# Antibody substitutions at the surface of a response regulator domain

The target was a response regulatory domain-containing protein from candidate phyla bacteria, possibly just one domain of it.

Target sequence: MRIQRILIVDDSLVIRDVLREFLRGRYEIDTAANASQALAAFARRSPDLILLDIRMPGVDGLSLLRSFRDTGMQVPIFVMTGYASLEVARDALDSGATAYLPKPFDLRHLDRLIADALGTAEVQPTA

Starting antibody Fv: VH: QVQLQQSGAELVRPGTSVKISCKASGYTFTIGLFGWVKQRPGHGLEWIGDIVTGFNVVNYNEKFKGKATLTADTSSSTAYMQLSSLTSEDSAVYFCATPDNDDEYWGQGTTLTVSS VL: DIQMTQSSSSFSVSLGDRTTITCKASEDIQNFLAWFQQKPGNAPRLLISGAKNLQTGVPSRFSGSGSGKDYTLSITSLQTEDVATYYCQQSFDFLLTFGGGTKLEIK

Predicted structure:
């Protein structure tokens, strides 16, 4: 089975590094620091899931989310949000986000959400 | 079959500008990316930048900011690179390429000669 | 920018022999490494992506290996059509960089 790809879009190097190191054992991890890089990374290597920070400097993450969805793509997109951004997280779900991920991250919860969204859950159809 | 067809060779004077085209056929991408590469003898391959078609979003190698301008026409699946203020150092073969996951398609190259 | 170094600019190798071409990155590129073959007058041709993934139509005598900063292209039974210049390229960073190339010649 082909290794699945995750694109992480966040302007914070610390956040990108933490998420990459946590996830790289199970997934191929691509990262982007801004919207321009995210679109190029997506075009170069189509991800199976996107982790998207909606509060990046000079970038409206909701606009990027809408841009992805306007192309007709159905790749799962998890929006990342600070605690103070609950209204923006709700708007993101209305705009087609698959889920939201509060900061600071519960990495075990993230791991389960990713597995569920990618259909990589173990062969346990009743568990 | 995916193919990239570039515009023909150019012979130009220093200080002028040139626009090289790269037309894709045989595919339709939801989001397409065209990269541009410069090759001079003794200098290997240099990545100039990328344009994401449909959004006209560009990433440049810093060395080529101000020299190269990337644009695209999504309806014709054609990418363009304009090179400005040409000098003899711009004489090279220029390639376009479109990476797609584990595949990559390259144009045939466009030779640019800047005669001083 | 991530620098890609191919320490040998050329090799001379006998037909049928094994040869290896090395590429070193200035930082860990996590297998976002490609190998290209280029013959004079032609565009580069992708041989290997993701450090190890052989492209469709590329002979099985080609293989890639390595991780982190150090990568290798191997040809296990050199043929005359394998005479070319070989480039590594990283795609870990948003701006791609290439190694300087290694020209493979027949003794």
């Amino acid at each position: 089975m082909r290794i699945q790809r995750i694109l992480i879009v966040d302007d914070s190097l610390v956040i990108r590094d933490v998420l990459r190191e946590f996830l790289r054992g199970r997934y191929e991890i691509d990262t982007a620091a801004n919207a321009s890089q995210a679109l190029a990374a997506f075009a170069r290597r189509s991800p199976d899931l996107i982790l998207l920070d909606i509060r990046m400097p000079g970038v409206d993450g909701l606009s990027l989310l809408r841009s992805f969805r306007d192309t007709g793509m159905q790749v799962p997109i998890f929006v990342m949000t600070g605690y103070a951004s609950l209204e923006v997280a709700r708007d993101a779900l209305d705009s087609g986000a698959t889920a939201y991920l509060p900061k600071p991250f519960d990495l075990r919860h993230l791991d389960r959400l990713i597995a569920d969204a990618l259909g990589t859950a173990e062969v346990q159809p009743t568990a | 079959q995916v193919q990239l067809q570039q515009s023909g060779a150019e012979l130009v004077r220093p200080g002028t500008s040139v626009k090289i085209s790269c037309k894709a056929s045989g595919y339709t991408f939801t989001i397409g990316l065209f990269g541009w590469v410069k090759q001079r003898p003794g200098h290997g391959l240099e990545w100039i930048g990328d344009i994401v078609t449909g959004f006209n979003v560009v990433n440049y190698n810093e060395k080529f900011k101000g020299k190269a301008t990337l644009t695209a026409d999504t309806s014709s699946s054609t990418a363009y690179m304009q090179l400005s203020s040409l000098t003899s150092e711009d004489s090279a073969v220029y390639f376009c390429a479109t990476p797609d996951n584990d595949d990559e398609y390259w144009g045939q190259g466009t030779t640019l000669t800047v005669s001083s | 920018d991530i620098q890609m170094t191919q320490s040998s600019s050329s090799f001379s190798v006998s037909l049928g022999d094994r040869t290896t071409i090395t590429c070193k990155a200035s930082e860990d590129i996590q297998n976002f490494l490609a190998w290209f073959q280029q013959k004079p007058g032609n565009a580069p041709r992708l041989l290997i992506s993701g450090a190890k993934n052989l492209q469709t139509g590329v002979p099985s005598r080609f293989s890639g290996s390595g991780s982190g900063k150090d990568y290798t292209l191997s040809i296990t039974s050199l043929q005359t059509e394998d005479v070319a210049t070989y480039y590594c390229q990283q795609s870990f960073d948003f701006l791609l960089t290439f190694g300087g190339g290694t020209k493979l010649e027949i003794k």

The structures, and every gain, loss or lack of change, are computational estimates rather than measurements. Antibody residues carry H: or L: and are numbered sequentially along each chain; unprefixed residues are the target's.

The starting design set its heavy chain against a helical face. H:L33 covered A40 and A43, while H:V52, H:F55 and H:V57 gathered around L39. CDR-H3 reached R44 and R5, and the light chain extended from R45 to R20 and R24. Each candidate was built on and compared with the incumbent, the best design so far.

## 1. L:D93W

L:D93W gave a better predicted binder and became the incumbent. The aspartate in CDR-L3 had made no lasting contact, whereas tryptophan lay against R16, T31, A32 and A33. Its broad ring probably buried surface that the short carboxylate had left unused.

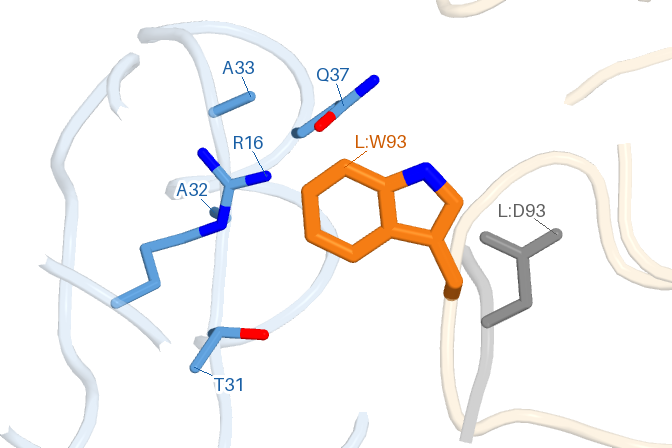
L:D93W beside R16, T31, A32, A33 and Q37, with the old side chain gray, the new one orange and target residues blue. Each close-up shows one of several predicted models, with close polar atoms joined by dashes; only those that persist from model to model count as bonds in the text.

## 2. H:V52R and H:P99V

Together, H:V52R and H:P99V greatly reduced predicted binding. The valine had rested on L39 and A40, and the proline on R44, but this candidate could not be placed reliably. A long, charged arginine seems ill suited to that nonpolar patch, although the two effects cannot be separated.

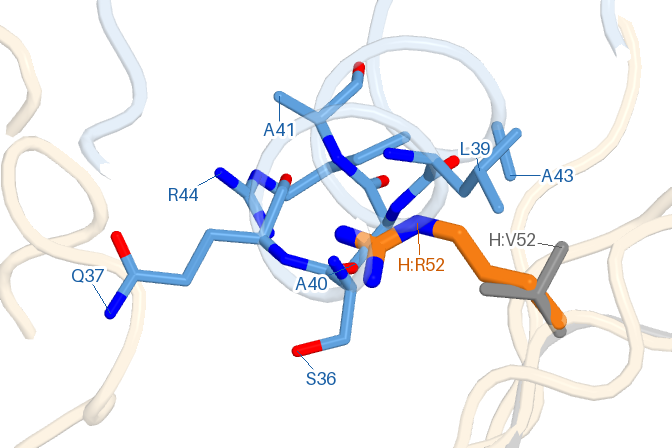
H:V52R overlaid on the earlier pose, near L39, A40, A43 and R44.

## 3. H:D100R

With H:D100R, predicted affinity was much lower. Both side chains only grazed R44 from CDR-H3, so the contacts do not explain the loss. Reversing a negative charge near a target arginine may have been costly even without close contact.

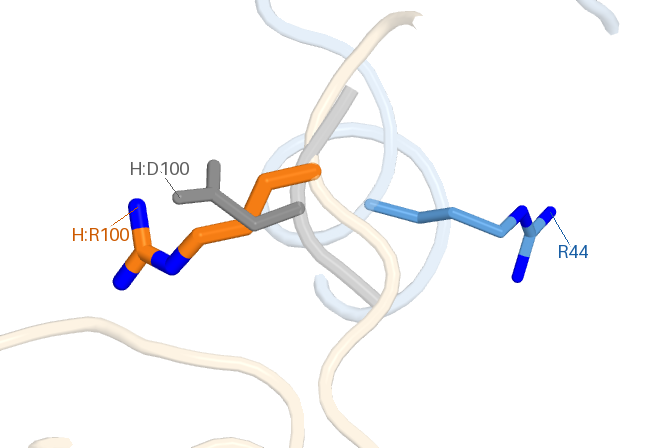
H:D100R next to R44.

## 4. H:V57T

H:V57T was predicted to bind far more weakly. Valine had sat against S36 and L39; with threonine, the binding mode became uncertain. The two are nearly the same shape, which suggests that a hydroxyl was a poor replacement for a methyl beside L39.

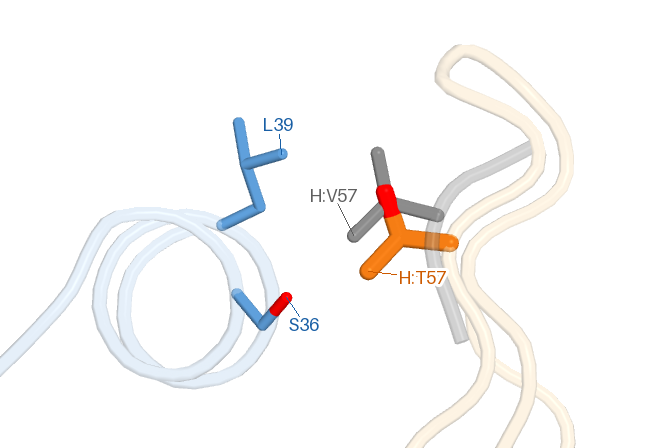
H:V57T with S36 and L39.

## 5. H:L33I

H:L33I brought a large predicted loss. Isoleucine in CDR-H1 kept leucine's contacts with A40 and A43 and added R44, but H:N101 lost its hydrogen bond to the S46 backbone. Branching closer to the main chain may have altered how the neighbouring loops settled.

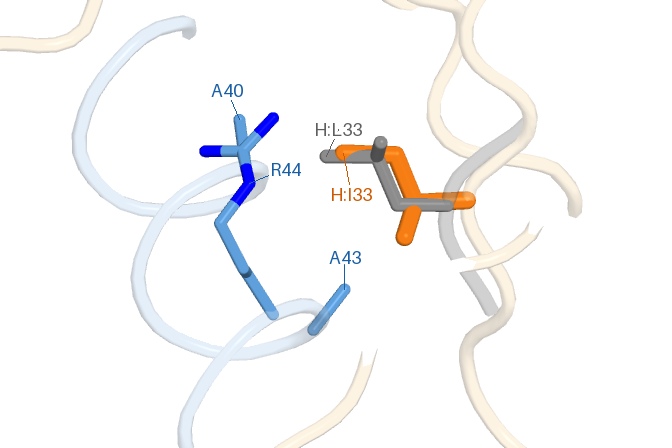
H:L33I facing A40, A43 and R44.

## 6. H:L33D and L:L96T

The candidate combining H:L33D and L:L96T was a much poorer predicted binder. H:L33 had covered the two alanines and L:L96 had brushed R44, but no dependable pose emerged once both were polar. Burying a carboxylate against methyl groups is a plausible cost, though the threonine may also have contributed.

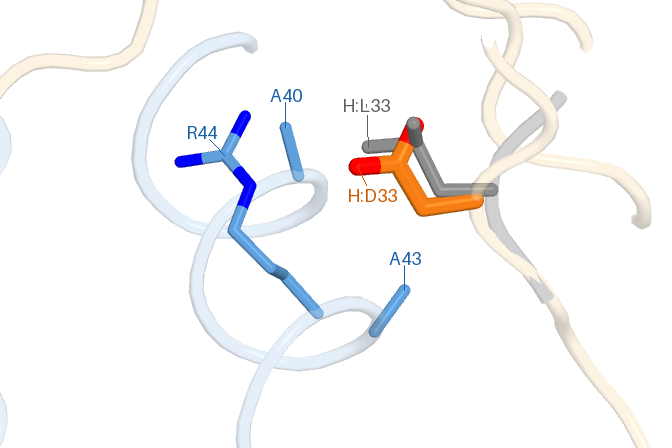
H:L33D near A40, A43 and R44.

## 7. L:S91D

Predicted binding fell sharply with L:S91D. The backbone hydrogen bond to R45 survived, and serine's side-chain hydrogen bond became a salt bridge. However, L:W93 lost touch with T31 and A32, so accommodating the larger, charged group may have shifted CDR-L3.

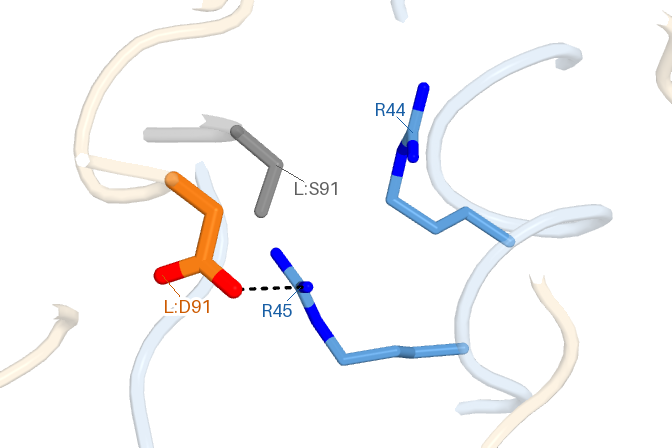
L:S91D alongside R44 and R45.

## 8. L:F92I

L:F92I left predicted affinity far lower. Phenylalanine had leaned on R20, whereas isoleucine only skimmed D30. L:W93 also came away from R16 and T31, and H:N59 lost a hydrogen bond to S36. Hydrophobicity alone apparently could not replace a flat ring against the arginine.

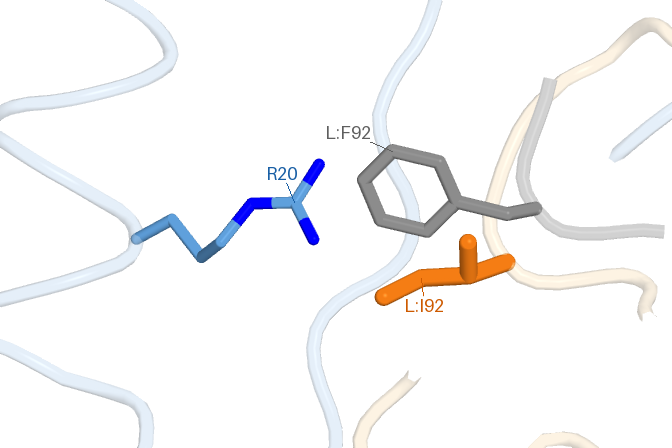
L:F92I beside R20.

## 9. H:P99N

H:P99N was predicted to bind more weakly. Proline's packing on R44 gave way to glancing contacts with A43 and R44. Although H:L33 now reached R44, H:N101 lost its backbone hydrogen bond there, and L:W93 left A32. The proline ring may have helped hold CDR-H3 in shape.

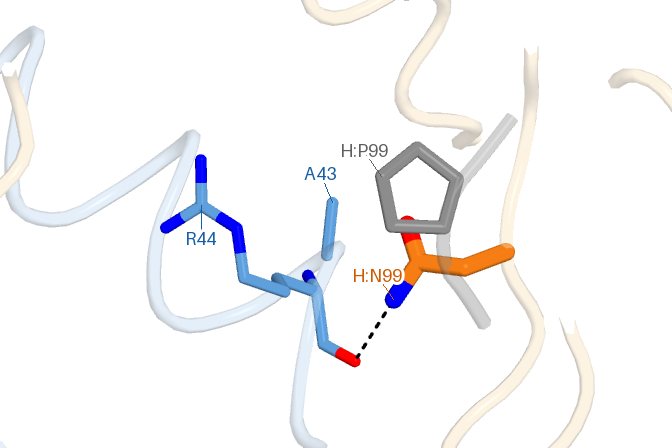
H:P99N with A43 and R44.

## 10. H:L33V

H:L33V made a far poorer predicted binder. Where leucine had spanned A40 and A43, valine left the complex without a trustworthy arrangement. Taken with the isoleucine result, this suggests that both leucine's reach and its branching suited the site.

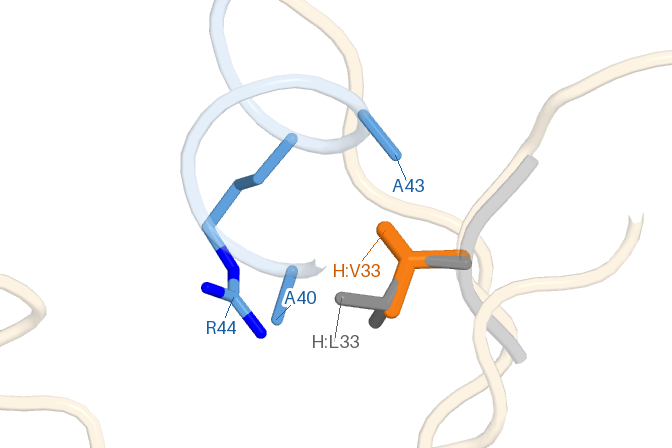
H:L33V opposite A40, A43 and R44.

## 11. H:I31Y and H:N101D

H:I31Y with H:N101D improved predicted binding, and the pair was carried forward. Tyrosine touched T71, as isoleucine had. The aspartate gave up asparagine's hydrogen bonds to R5 and the S46 backbone, kept the backbone bond to R44, and both packed against R45 and formed a salt bridge with it. H:L33 also gained contact with R44. The charge pairing is an attractive explanation, but neither substitution was tested alone.

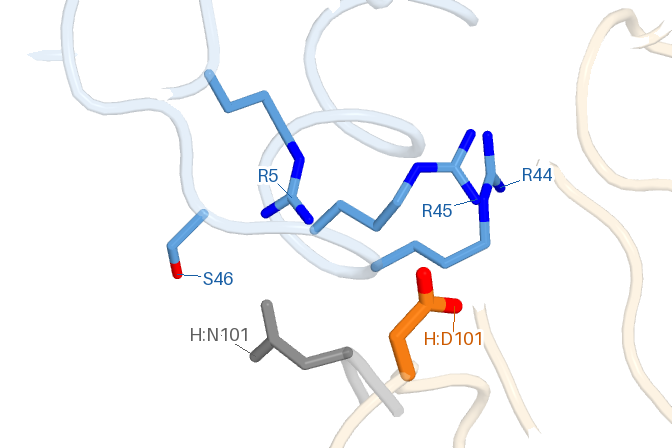
H:N101D among R5, R44, R45 and S46.

## 12. L:Q30G

Predicted affinity was higher with L:Q30G, which joined the incumbent. Glutamine in CDR-L1 had lain against R20 and R24, and glycine scarcely reached either. Nearby L:D28, however, gained a salt bridge and a backbone hydrogen bond to R20. Removing the side chain probably gave the loop room or flexibility to bring that aspartate in.

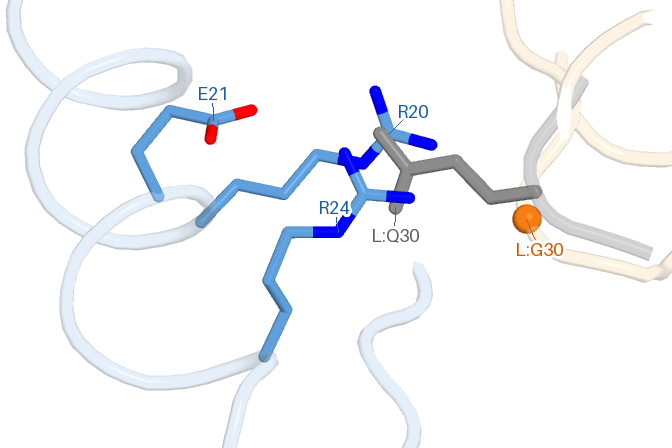
L:Q30G near R20, E21 and R24.

## 13. L:F92R and L:L96V

L:F92R and L:L96V together produced a large predicted loss. The new arginine still packed on R20 but put two positive charges close together. Valine hardly reached R44, against which leucine now rested in the incumbent. L:D28 lost its backbone bond to R20, and L:W93 left R16 and A33. Repulsion and poorer packing could both have mattered.

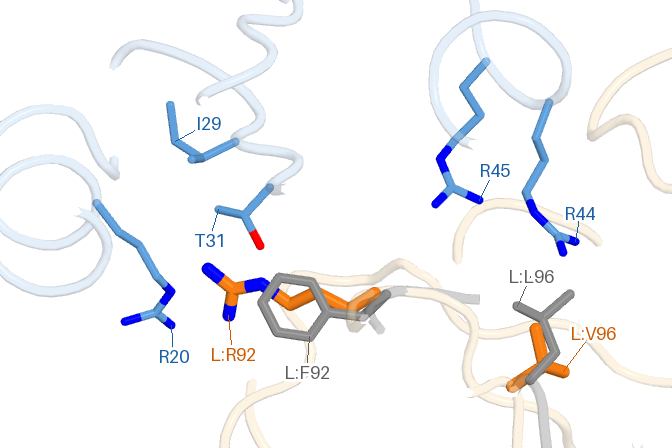
L:F92R and L:L96V with R20, I29, T31, R44 and R45.

## 14. H:F55N

The H:F55N candidate was predicted to bind much more weakly. Phenylalanine in CDR-H2 had bridged L39, S67 and T71, and with asparagine the antibody's placement was unclear. A small polar amide probably could not cover the surface that the ring had buried.

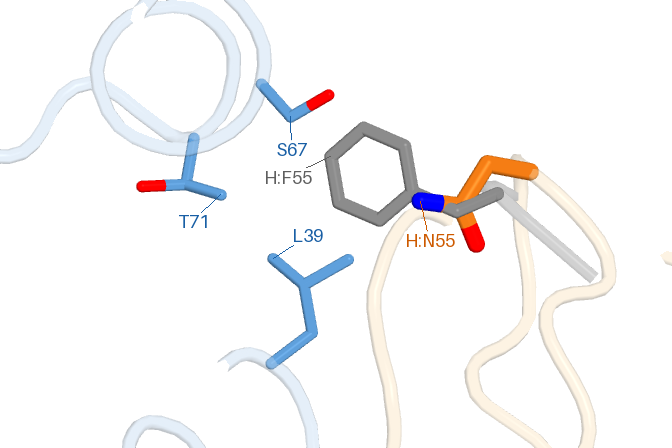
H:F55N superimposed on the earlier pose, beside L39, S67 and T71.

## 15. H:N59D

H:N59D reduced predicted binding. Asparagine had packed on S36 and Q37 and hydrogen-bonded to both backbones and to the S36 side chain. Aspartate kept only the side-chain bond. Since an amide can donate hydrogen bonds and a carboxylate cannot, the missing donor may explain the difference.

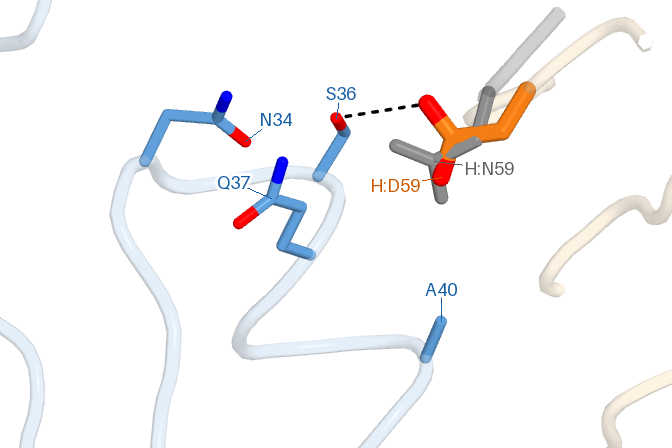
H:N59D near N34, S36, Q37 and A40.

## 16. H:N59F

For H:N59F, predicted affinity dropped steeply. The ring touched S36, Q37 and A40 but made none of asparagine's hydrogen bonds. H:V52 gained A43, yet both it and H:V57 left L39, and H:D101 lost its backbone bond to R44. The added bulk seems to have displaced the surrounding interface.

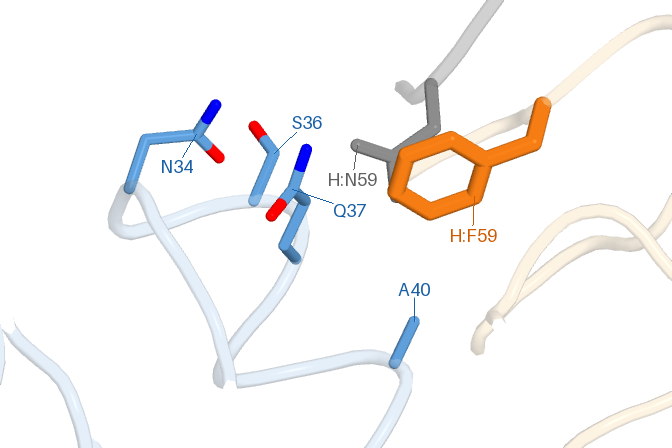
H:N59F with N34, S36, Q37 and A40.

## 17. L:F92N

L:F92N yielded a poorer predicted binder. Asparagine lost the packing on R20 and only brushed I29, D30 and T31. A salt bridge between H:D50 and R44 reappeared, but H:N59 lost its bond to the Q37 backbone, and H:D101 lost its R44 backbone bond and R45 packing. Again, the ring appeared to support contacts beyond its own.

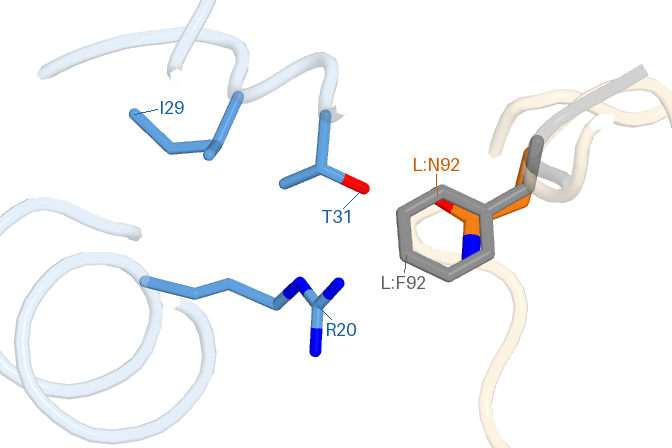
L:F92N near R20, I29 and T31.

## The final design

Candidate 12 was the best overall, carrying L:D93W, H:I31Y, H:N101D and L:Q30G. Its interface was modelled with confidence, and it was predicted to bind far more tightly than the start.

Final sequences: VH: QVQLQQSGAELVRPGTSVKISCKASGYTFTYGLFGWVKQRPGHGLEWIGDIVTGFNVVNYNEKFKGKATLTADTSSSTAYMQLSSLTSEDSAVYFCATPDDDDEYWGQGTTLTVSS VL: DIQMTQSSSSFSVSLGDRTTITCKASEDIGNFLAWFQQKPGNAPRLLISGAKNLQTGVPSRFSGSGSGKDYTLSITSLQTEDVATYYCQQSFWFLLTFGGGTKLEIK

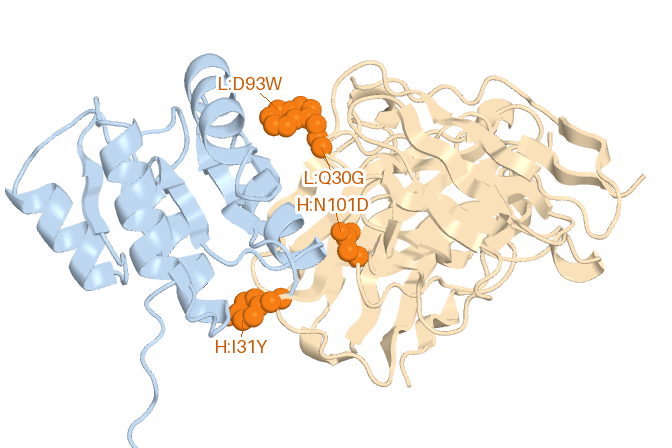
The final complex, with the target pale blue, the binder pale orange and side chains that differ from the start as orange spheres.

## What this target wants

On the helical patch around L39, A40 and A43, the predictions favored closely fitted nonpolar side chains: leucine at H:33, valines at H:52 and H:57, and phenylalanine at H:55. At its edge they preferred asparagine at H:59, hydrogen-bonding to S36 and Q37. Proline at H:99 and leucine at L:96 supplied packing on R44.

On the light-chain side, they favored aromatic rings at L:92 against R20 and at L:93 across R16 and T31 to A33. They also favored a small serine at L:91 by R45, and glycine at L:30, which accompanied L:D28 pairing with R20 and R24. Aspartate suited H:100 better than arginine, while H:D101, paired with R45, was supported only in combination with H:Y31.

The predictions argued against polar groups on the nonpolar patch, positive charge near the target's arginines, bulk at H:59 and even conservative changes at H:33. An added salt bridge was not enough when neighbouring contacts were lost with it.